# Tuning a helical minibinder against bacterial thioredoxin

The starting design is a 69-residue minibinder that rests two of its helices against a bacterial thioredoxin, a small protein that reduces disulfide bonds.

Target sequence: MAENVLEFTDANFQSEVLEASEPVLVDFWAPWCGPCKMMMPTIEEIASDYSGRVRVGKLNTDENPGIASASSISAIPTVKLYKGGQVVETFVGVTPKERFAASLDSQL

Starting design: SEEEREWYRRLMRDFLRELRESDESKREKRRQLRSMLDVIEVMREQLGEEVYREMRAEYREALAEVERQ

This is the structural model for those sequences.
């Protein structure tokens, strides 16, 4: 069930993430990354819980090297929280839902 | 916290079980296991020593199993 998790790409990142009026949580991942797949249910739960208040999506770093490089992604999974076009928090590694929730709540 | 450490333990064991039982190729299993071992090392502090040692050992054994196939 990934209906609430958007796909971000080099082509749509500016409009969907940087220009969004709401906070945007971006999951930087790759198909070969076991820990990224392990965290996907957590990302889906956050997307469901914050539907309508936070935009949540994922960006495949293998397919979107432009944004991955511009975002200084050196390890995955990495999740970045954007607000007003700026990174306001970065989560590296497998992160429990409660840490995402606390950060999102502080930004809403 | 101890609750977060138990969450990691359960999550990593469930993932390992699913990977062992999957139809994925030897090559794909190896890639995923190696990426997990890398993350386990980076997350040592968050996992705590007990969970870290348990997960590292279980994932290393799983990788050895795949390499023996």
């Amino acid at each position: 069930m990934a209906e609430n998790v958007l796909e971000f790409t080099d082509a749509n990142f500016q409009s969907e993430v940087l220009e969004a009026s709401e906070p945007v949580l971006v999951d930087f991942w790759a198909p070969w990354c076991g820990p990224c797949k392990m965290m996907m249910p957590t990302i889906e739960e956050i997307a469901s819980d914050y539907s309508g208040r936070v935009r949540v999506g994922k960006l495949n770093t293998d397919e979107n090297p432009g944004i991955a490089s511009a975002s200084s992604i050196s390890a995955i999974p990495t999740v970045k929280l954007y607000k007003g076009g700026q990174v306001v928090e970065t989560f590296v590694g497998v992160t429990p839902k409660e840490r995402f929730a606390a950060s999102l709540d502080s930004q809403l | 916290s101890e609750e977060e450490r138990e969450w990691y333990r359960r999550l990593m064991r469930d993932f390992l079980r699913e990977l062992r039982e999957s139809d994925e190729s030897k090559r794909e299993k190896r890639r995923q296991l190696r990426s997990m071992l890398d993350v386990i090392e980076v997350m040592r502090e968050q996992l705590g020593e007990e969970v870290y040692r348990e997960m590292r050992a279980e994932y290393r054994e799983a990788l050895a199993e795949v390499e023996r196939q």

From the binder's first helix, W7 lies along the target loop formed by V94, T95 and P96, while Y8 touches target V94 and hydrogen bonds to its backbone. Binder E4 meets target P96 and forms a salt bridge with target R99. Binder L11, M12 and F15 gather around M38, on a target helix.

From the second helix, binder R31, Q32, S35, M36 and V39 together cover target W32, G34, P35 and M38, and binder M43 reaches target G93 and V94.

Every structure and binding outcome here comes from prediction, and nothing has been measured. Each round makes one substitution in the running best, which at first is the starting design.

## Round 1: L to W at position 11

Binder L11 rests against target M38. Replacing it with tryptophan is predicted to diminish binding. The variant cannot be placed reliably on the target, perhaps because the broad indole ring does not fit the space that leucine fills. Leucine stays.

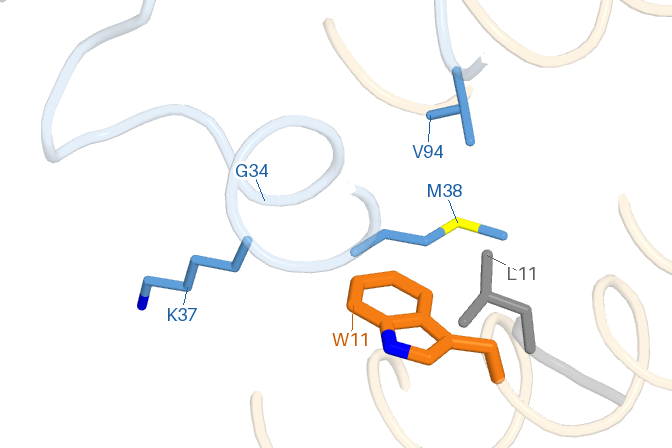
L to W at position 11 near target G34, K37, M38 and V94, with the old side chain in gray, the new one in orange and target residues in blue. These views use one predicted model apiece and draw its polar contacts as dashes; the text follows the consensus of the predictions, so the two can differ.

## Round 2: Q to S at position 46

Binder Q46 only grazes target V92. With serine here, predicted binding is about the same. The shorter side chain has no lasting contact with the target, and binder E4 also loses its contact with target P96, which suggests that neither contact contributes much. The substitution is not kept.

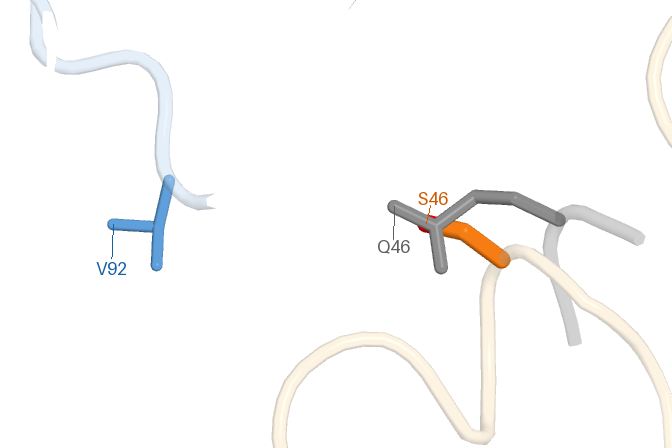
Q to S at position 46, with target V92.

## Round 3: Q to E at position 32

Binder Q32 lies against target G34, and glutamate offers a similar shape with a negative charge. The substitution leaves predicted binding essentially unchanged.

Binder E32 still touches target G34 and adds a salt bridge with target K37, as does binder E24. Exposed charges give up favorable interactions with water when they pair, which may explain the lack of a net gain. The starting design remains the running best.

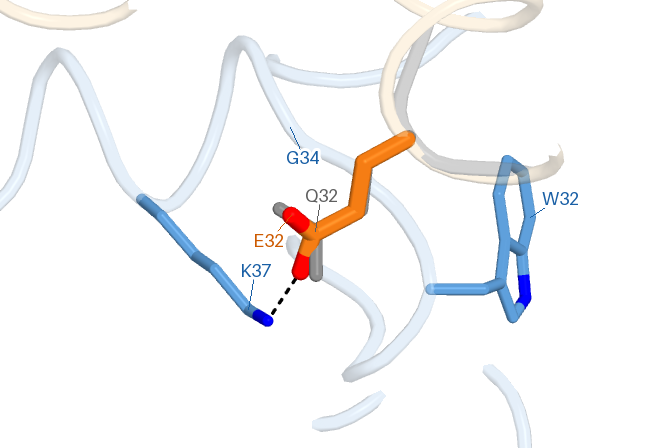
Q to E at position 32, with target W32, G34 and K37.

## Round 4: Y to W at position 8

Binder Y8 leans on target V94 and hydrogen bonds to its backbone. Tryptophan in its place is predicted to diminish binding, and the modelled complex becomes uncertain. Although both residues are aromatic, tryptophan is larger and holds its hydrogen bond donor elsewhere, so it may match this loop less well. Tyrosine is retained.

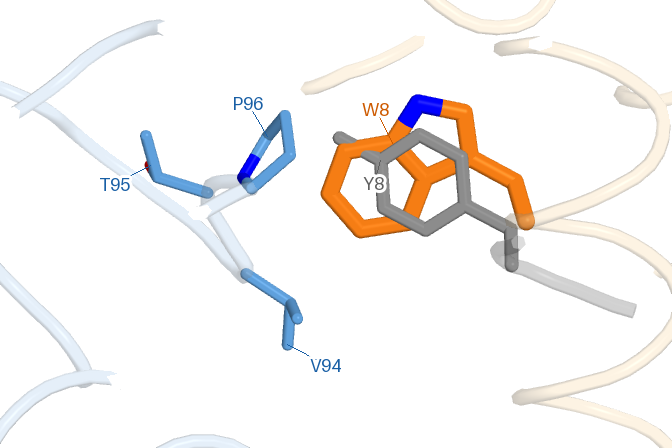
Y to W at position 8, with target V94, T95 and P96.

## Round 5: V to R at position 42

Binder V42 makes no consistent contact with the target. Changing it to arginine is predicted to boost binding.

The longer side chain just brushes target A75 and I76, and binder E24 gains a salt bridge with target K37. The added reach may help, but such light contact is an incomplete explanation, and the same bridge appears in round 3 without a benefit. The R42 variant becomes the running best.

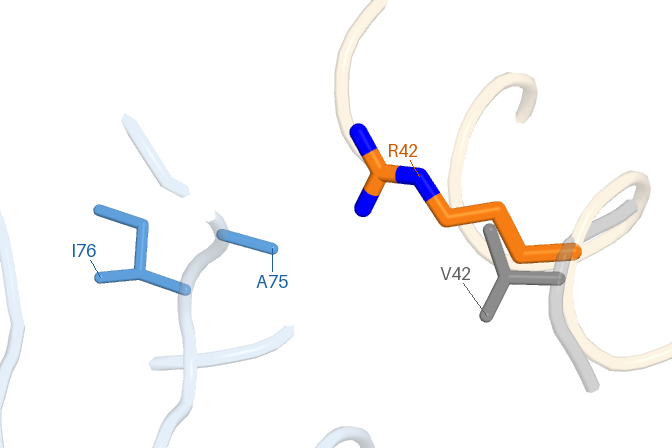
V to R at position 42, with target A75 and I76.

## Round 6: F to H at position 15

In the running best, binder F15 covers target G34, K37 and M38. Histidine here is predicted to diminish binding sharply, and no dependable bound arrangement emerges. A smaller, more polar ring is probably a poor partner for methionine and the hydrocarbon part of lysine. Phenylalanine stays.

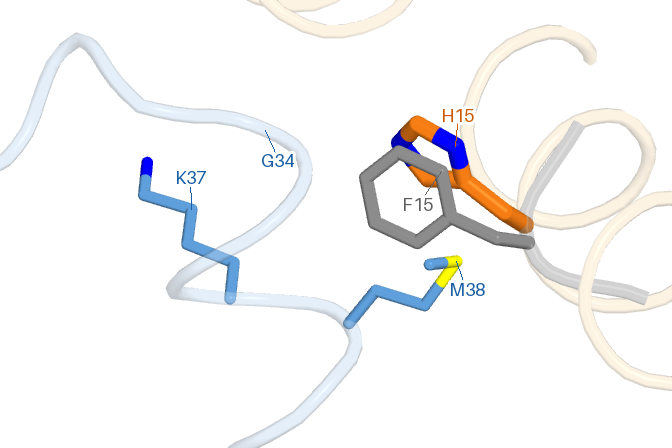
F to H at position 15, overlaid on the earlier design's pose, with target G34, K37 and M38.

## Round 7: E to K at position 24

E24, in a binder loop, forms a salt bridge with target K37, and lysine reverses its charge. This substitution is predicted to diminish binding greatly. The binder's placement becomes unclear, plausibly because an attraction has turned into repulsion between lysines. The running best keeps E24.

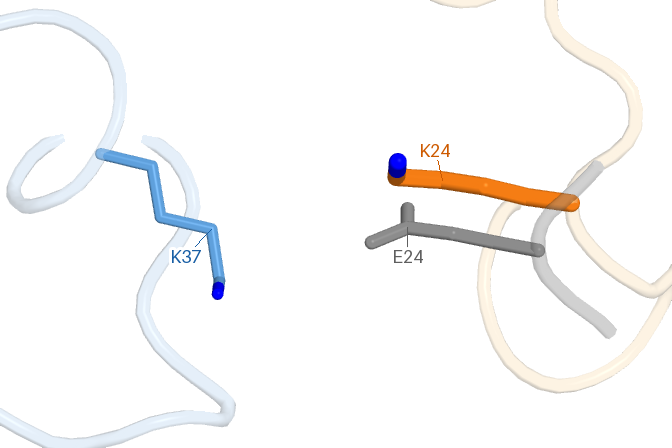
E to K at position 24, with target K37.

## Round 8: D to N at position 14

Binder D14 sits in the first helix without a stable target contact, and asparagine removes its charge. Predicted binding holds about level. Binder N14 does not engage the target either, consistent with a position outside the interface, and it is not carried forward.

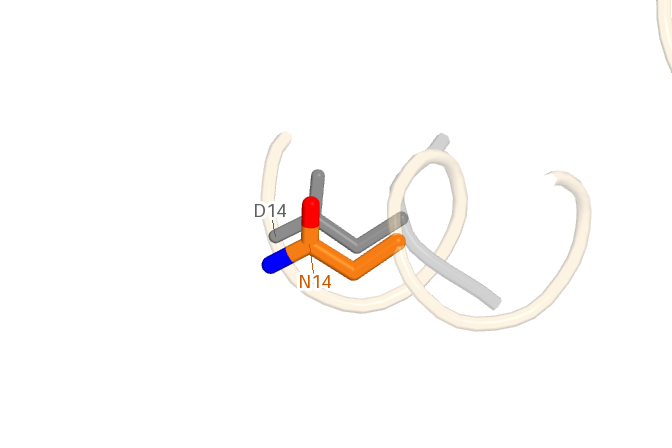
D to N at position 14, with no target residue close enough to draw.

## Round 9: Q to N at position 32

Binder Q32 now touches both G34 and K37 of the target. Asparagine keeps the amide but is one carbon shorter. The change is predicted to diminish binding by a wide margin, leaving no trustworthy model of the complex. Since glutamate is tolerated in round 3, length may matter more here than the amide itself. Glutamine stays.

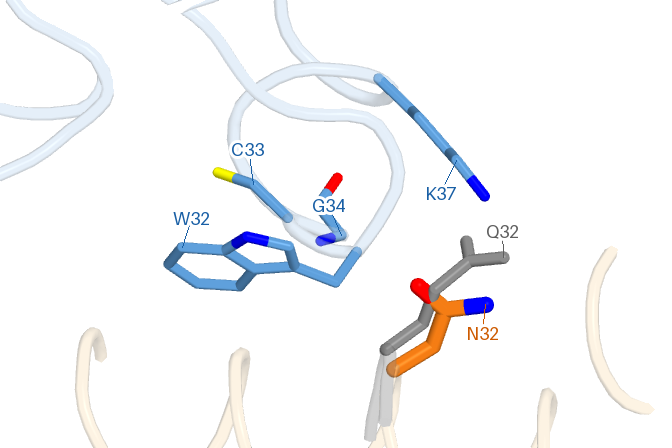
Q to N at position 32, with target W32, C33, G34 and K37.

## Round 10: E to L at position 24

Uncharged leucine replaces binder E24, the salt bridge partner of target K37. This is predicted to diminish binding, and binder L24 finds no regular contact with the target.

The loss is smaller than with lysine. Together, these results suggest that removing the attraction has a cost and that introducing repulsion costs more. Glutamate remains in place.

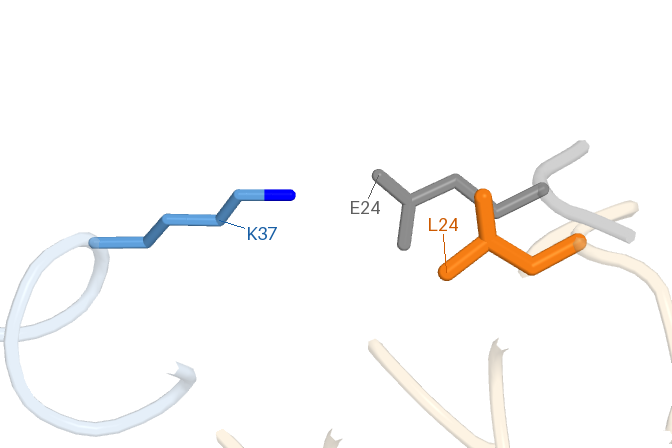
E to L at position 24, with target K37.

## Round 11: Q to F at position 32

Phenylalanine puts an aromatic ring where binder Q32 meets target G34 and K37. It is predicted to diminish binding severely, and the variant has no well-defined position on the target. Glycine lets a partner come close to the target backbone, where a rigid ring may be harder to accommodate than a slender, flexible chain. The substitution is dropped.

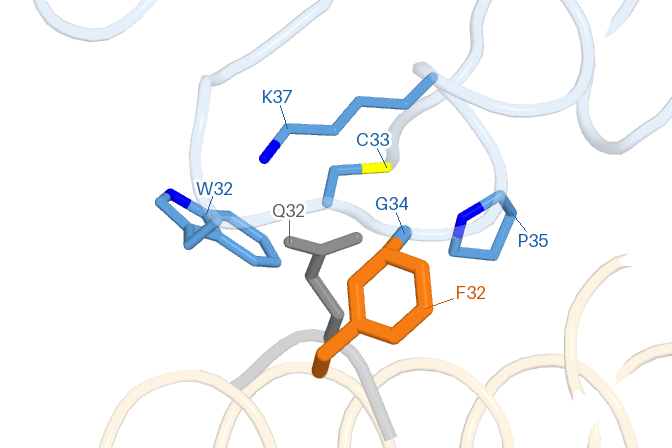
Q to F at position 32, with target W32, C33, G34, P35 and K37.

## Round 12: M to Y at position 43

Binder M43 rests on target V94. Tyrosine at this position is predicted to diminish binding markedly. The bound geometry is too uncertain to show new contacts, but a stiff ring with a polar tip may crowd a spot that methionine can bend into. Methionine is kept.

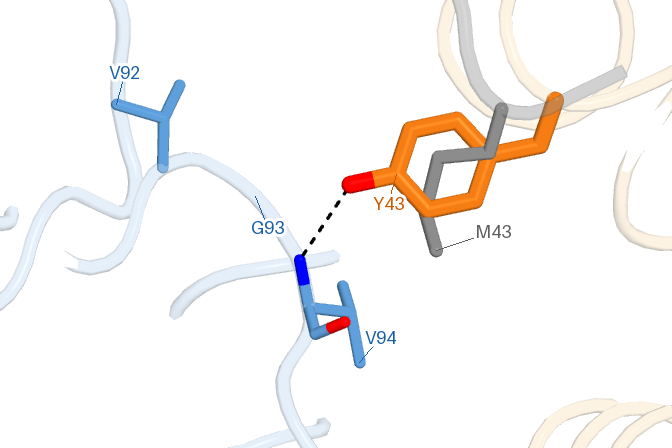
M to Y at position 43, with target V92, G93 and V94.

## Round 13: R to L at position 30

Binder R30, in the second helix, has no persistent contact with the target. Substituting leucine is predicted to boost binding.

Binder L30 also stays out of the interface, so the contacts do not explain the gain. Leucine might steady the binder's own fold or ease repulsion in a stretch rich in positive charges. The running best now carries L30 and R42.

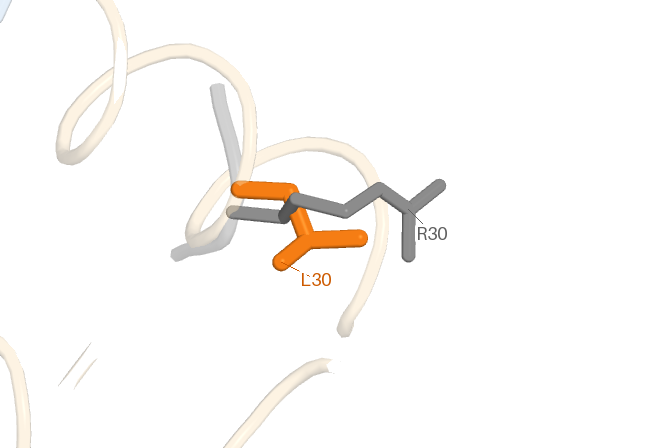
R to L at position 30, with no target residue close enough to draw.

## Round 14: D to N at position 14

The substitution from round 8 is now made with L30 present, while binder D14 still lacks a regular target partner. It is predicted to diminish binding.

Binder N14 makes no lasting contact either, so the interface offers no explanation. The differing results suggest that a substitution's effect can depend on the rest of the binder, though variation between predictions may also contribute. Aspartate stays.

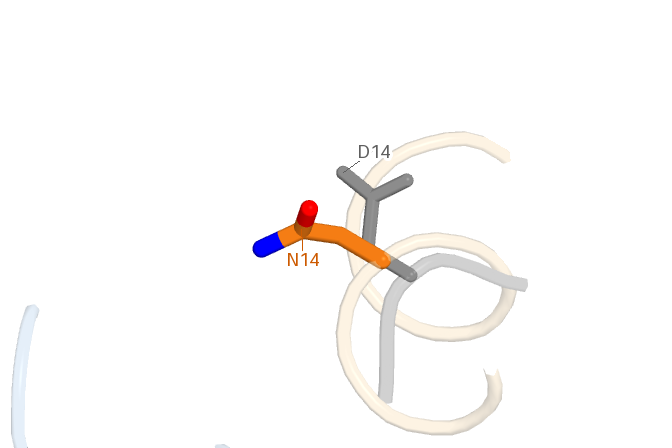
D to N at position 14, with no target residue near enough to show.

## Round 15: Q to D at position 32

Aspartate places a short, acidic side chain where binder Q32 touches target G34 and K37. The substitution is predicted to diminish binding steeply, and how the variant would sit is unresolved.

Aspartate and asparagine both fare badly, whereas the longer glutamate and glutamine perform alike. This points to reach as more important than charge, although glutamate is tested only in the starting design. Glutamine is retained.

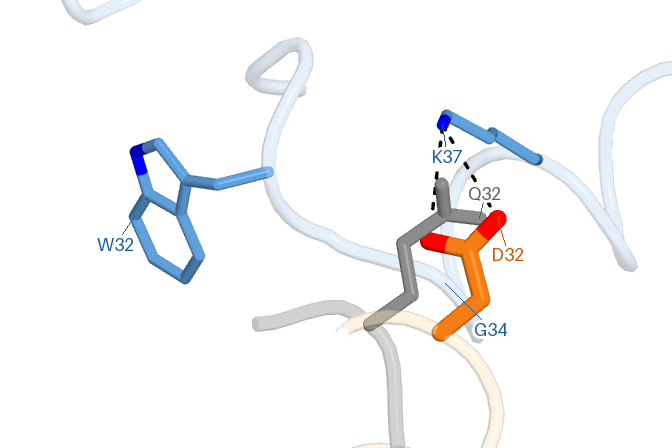
Q to D at position 32, with target W32, G34 and K37.

## Round 16: R to F at position 31

Binder R31 lies against target W32. Exchanging it for phenylalanine is predicted to diminish binding greatly, with no reliable placement of the binder. Arginine can lay its long chain and flat, positive tip along a tryptophan ring, an arrangement that phenylalanine may be unable to reproduce from this position. Arginine stays.

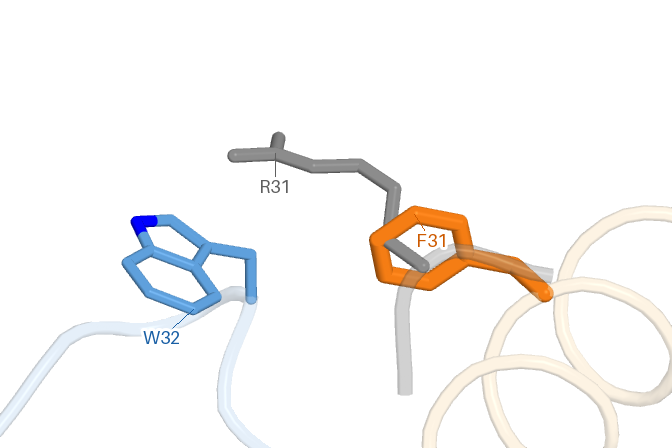
R to F at position 31, with target W32.

## Round 17: V to F at position 39

Binder V39 touches target P35. Phenylalanine in its place is predicted to boost binding strongly.

The ring keeps the contact with target P35 and extends to target M38 and V94. Elsewhere, binder S35 gains a hydrogen bond to the backbone of target W32. Binder E4 loses its salt bridge with target R99, and binder M43 loses contact with target V94.

The likely reason for the gain is that phenylalanine fills a nonpolar space between the target's helix and loop that valine cannot span, outweighing the lost contacts. F39 joins L30 and R42 in the running best.

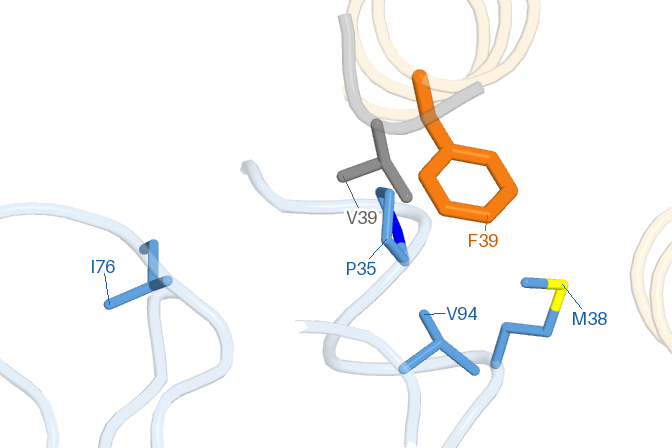
V to F at position 39, with target P35, M38, I76 and V94.

## Round 18: M to L at position 12

Binder M12 sits against target M38, and leucine is similarly hydrophobic but branched. The substitution is predicted to diminish binding. Binder L12 still touches target M38, so contacts alone do not account for the loss. The flexible methionine may simply fit more closely, and it is kept.

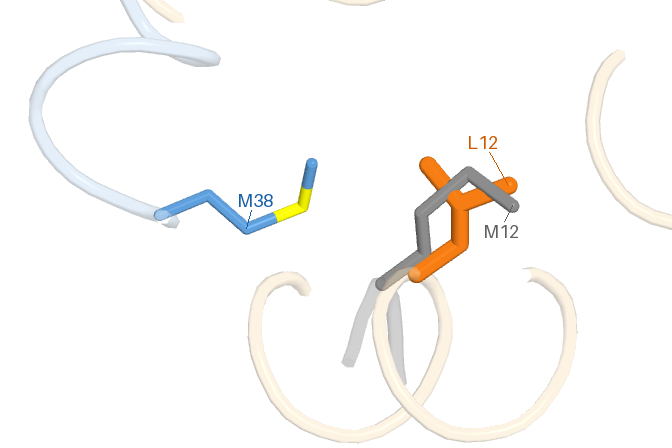
M to L at position 12, with target M38.

## The resulting design

The best design overall is: SEEEREWYRRLMRDFLRELRESDESKREKLRQLRSMLDFIERMREQLGEEVYREMRAEYREALAEVERQ

It combines R to L at position 30, V to F at position 39 and V to R at position 42. Together these are predicted to boost binding greatly over the starting design, and the interface is modelled with confidence.

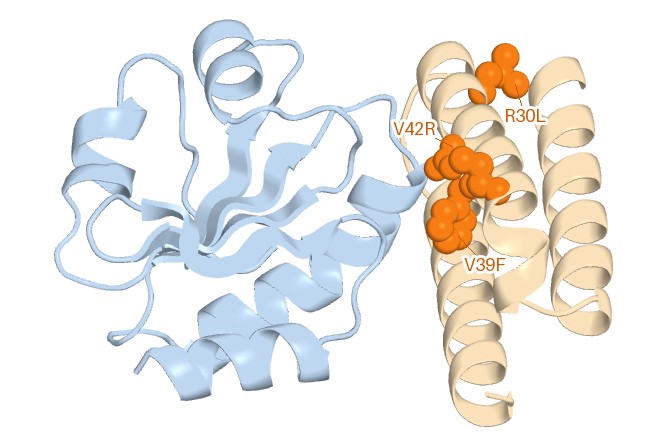
The whole final complex, with the target in pale blue, the binder in pale orange and the changed side chains L30, F39 and R42 as orange spheres.

## What this target wants from a binder

The predictions favor a closely fitted hydrophobic surface over target G34, P35, M38 and V94. Binder L11, M12, F15, M36 and F39 surround target M38, with the phenylalanine at position 39 also spanning to target V94. Aromatic binder residues W7 and Y8 cover the target loop around V94.

Around that center, the predictions favor an acidic residue at binder position 24 for target K37, arginine at position 31 for target W32, and a flexible side chain of glutamine's length at position 32. The small, polar binder S35 hydrogen bonds to the target backbone at W32 and G34, although no substitution tests it. Binder L30 and R42 are also favored, despite little or no direct contact.

The changes to avoid, according to the predictions, are a positive or nonpolar residue at binder position 24, a shorter side chain at 32, a polar ring at 15 and leucine at 12. New aromatic bulk suits position 39, but the aromatic replacements tried at positions 8, 11, 31, 32 and 43 are all predicted to diminish binding.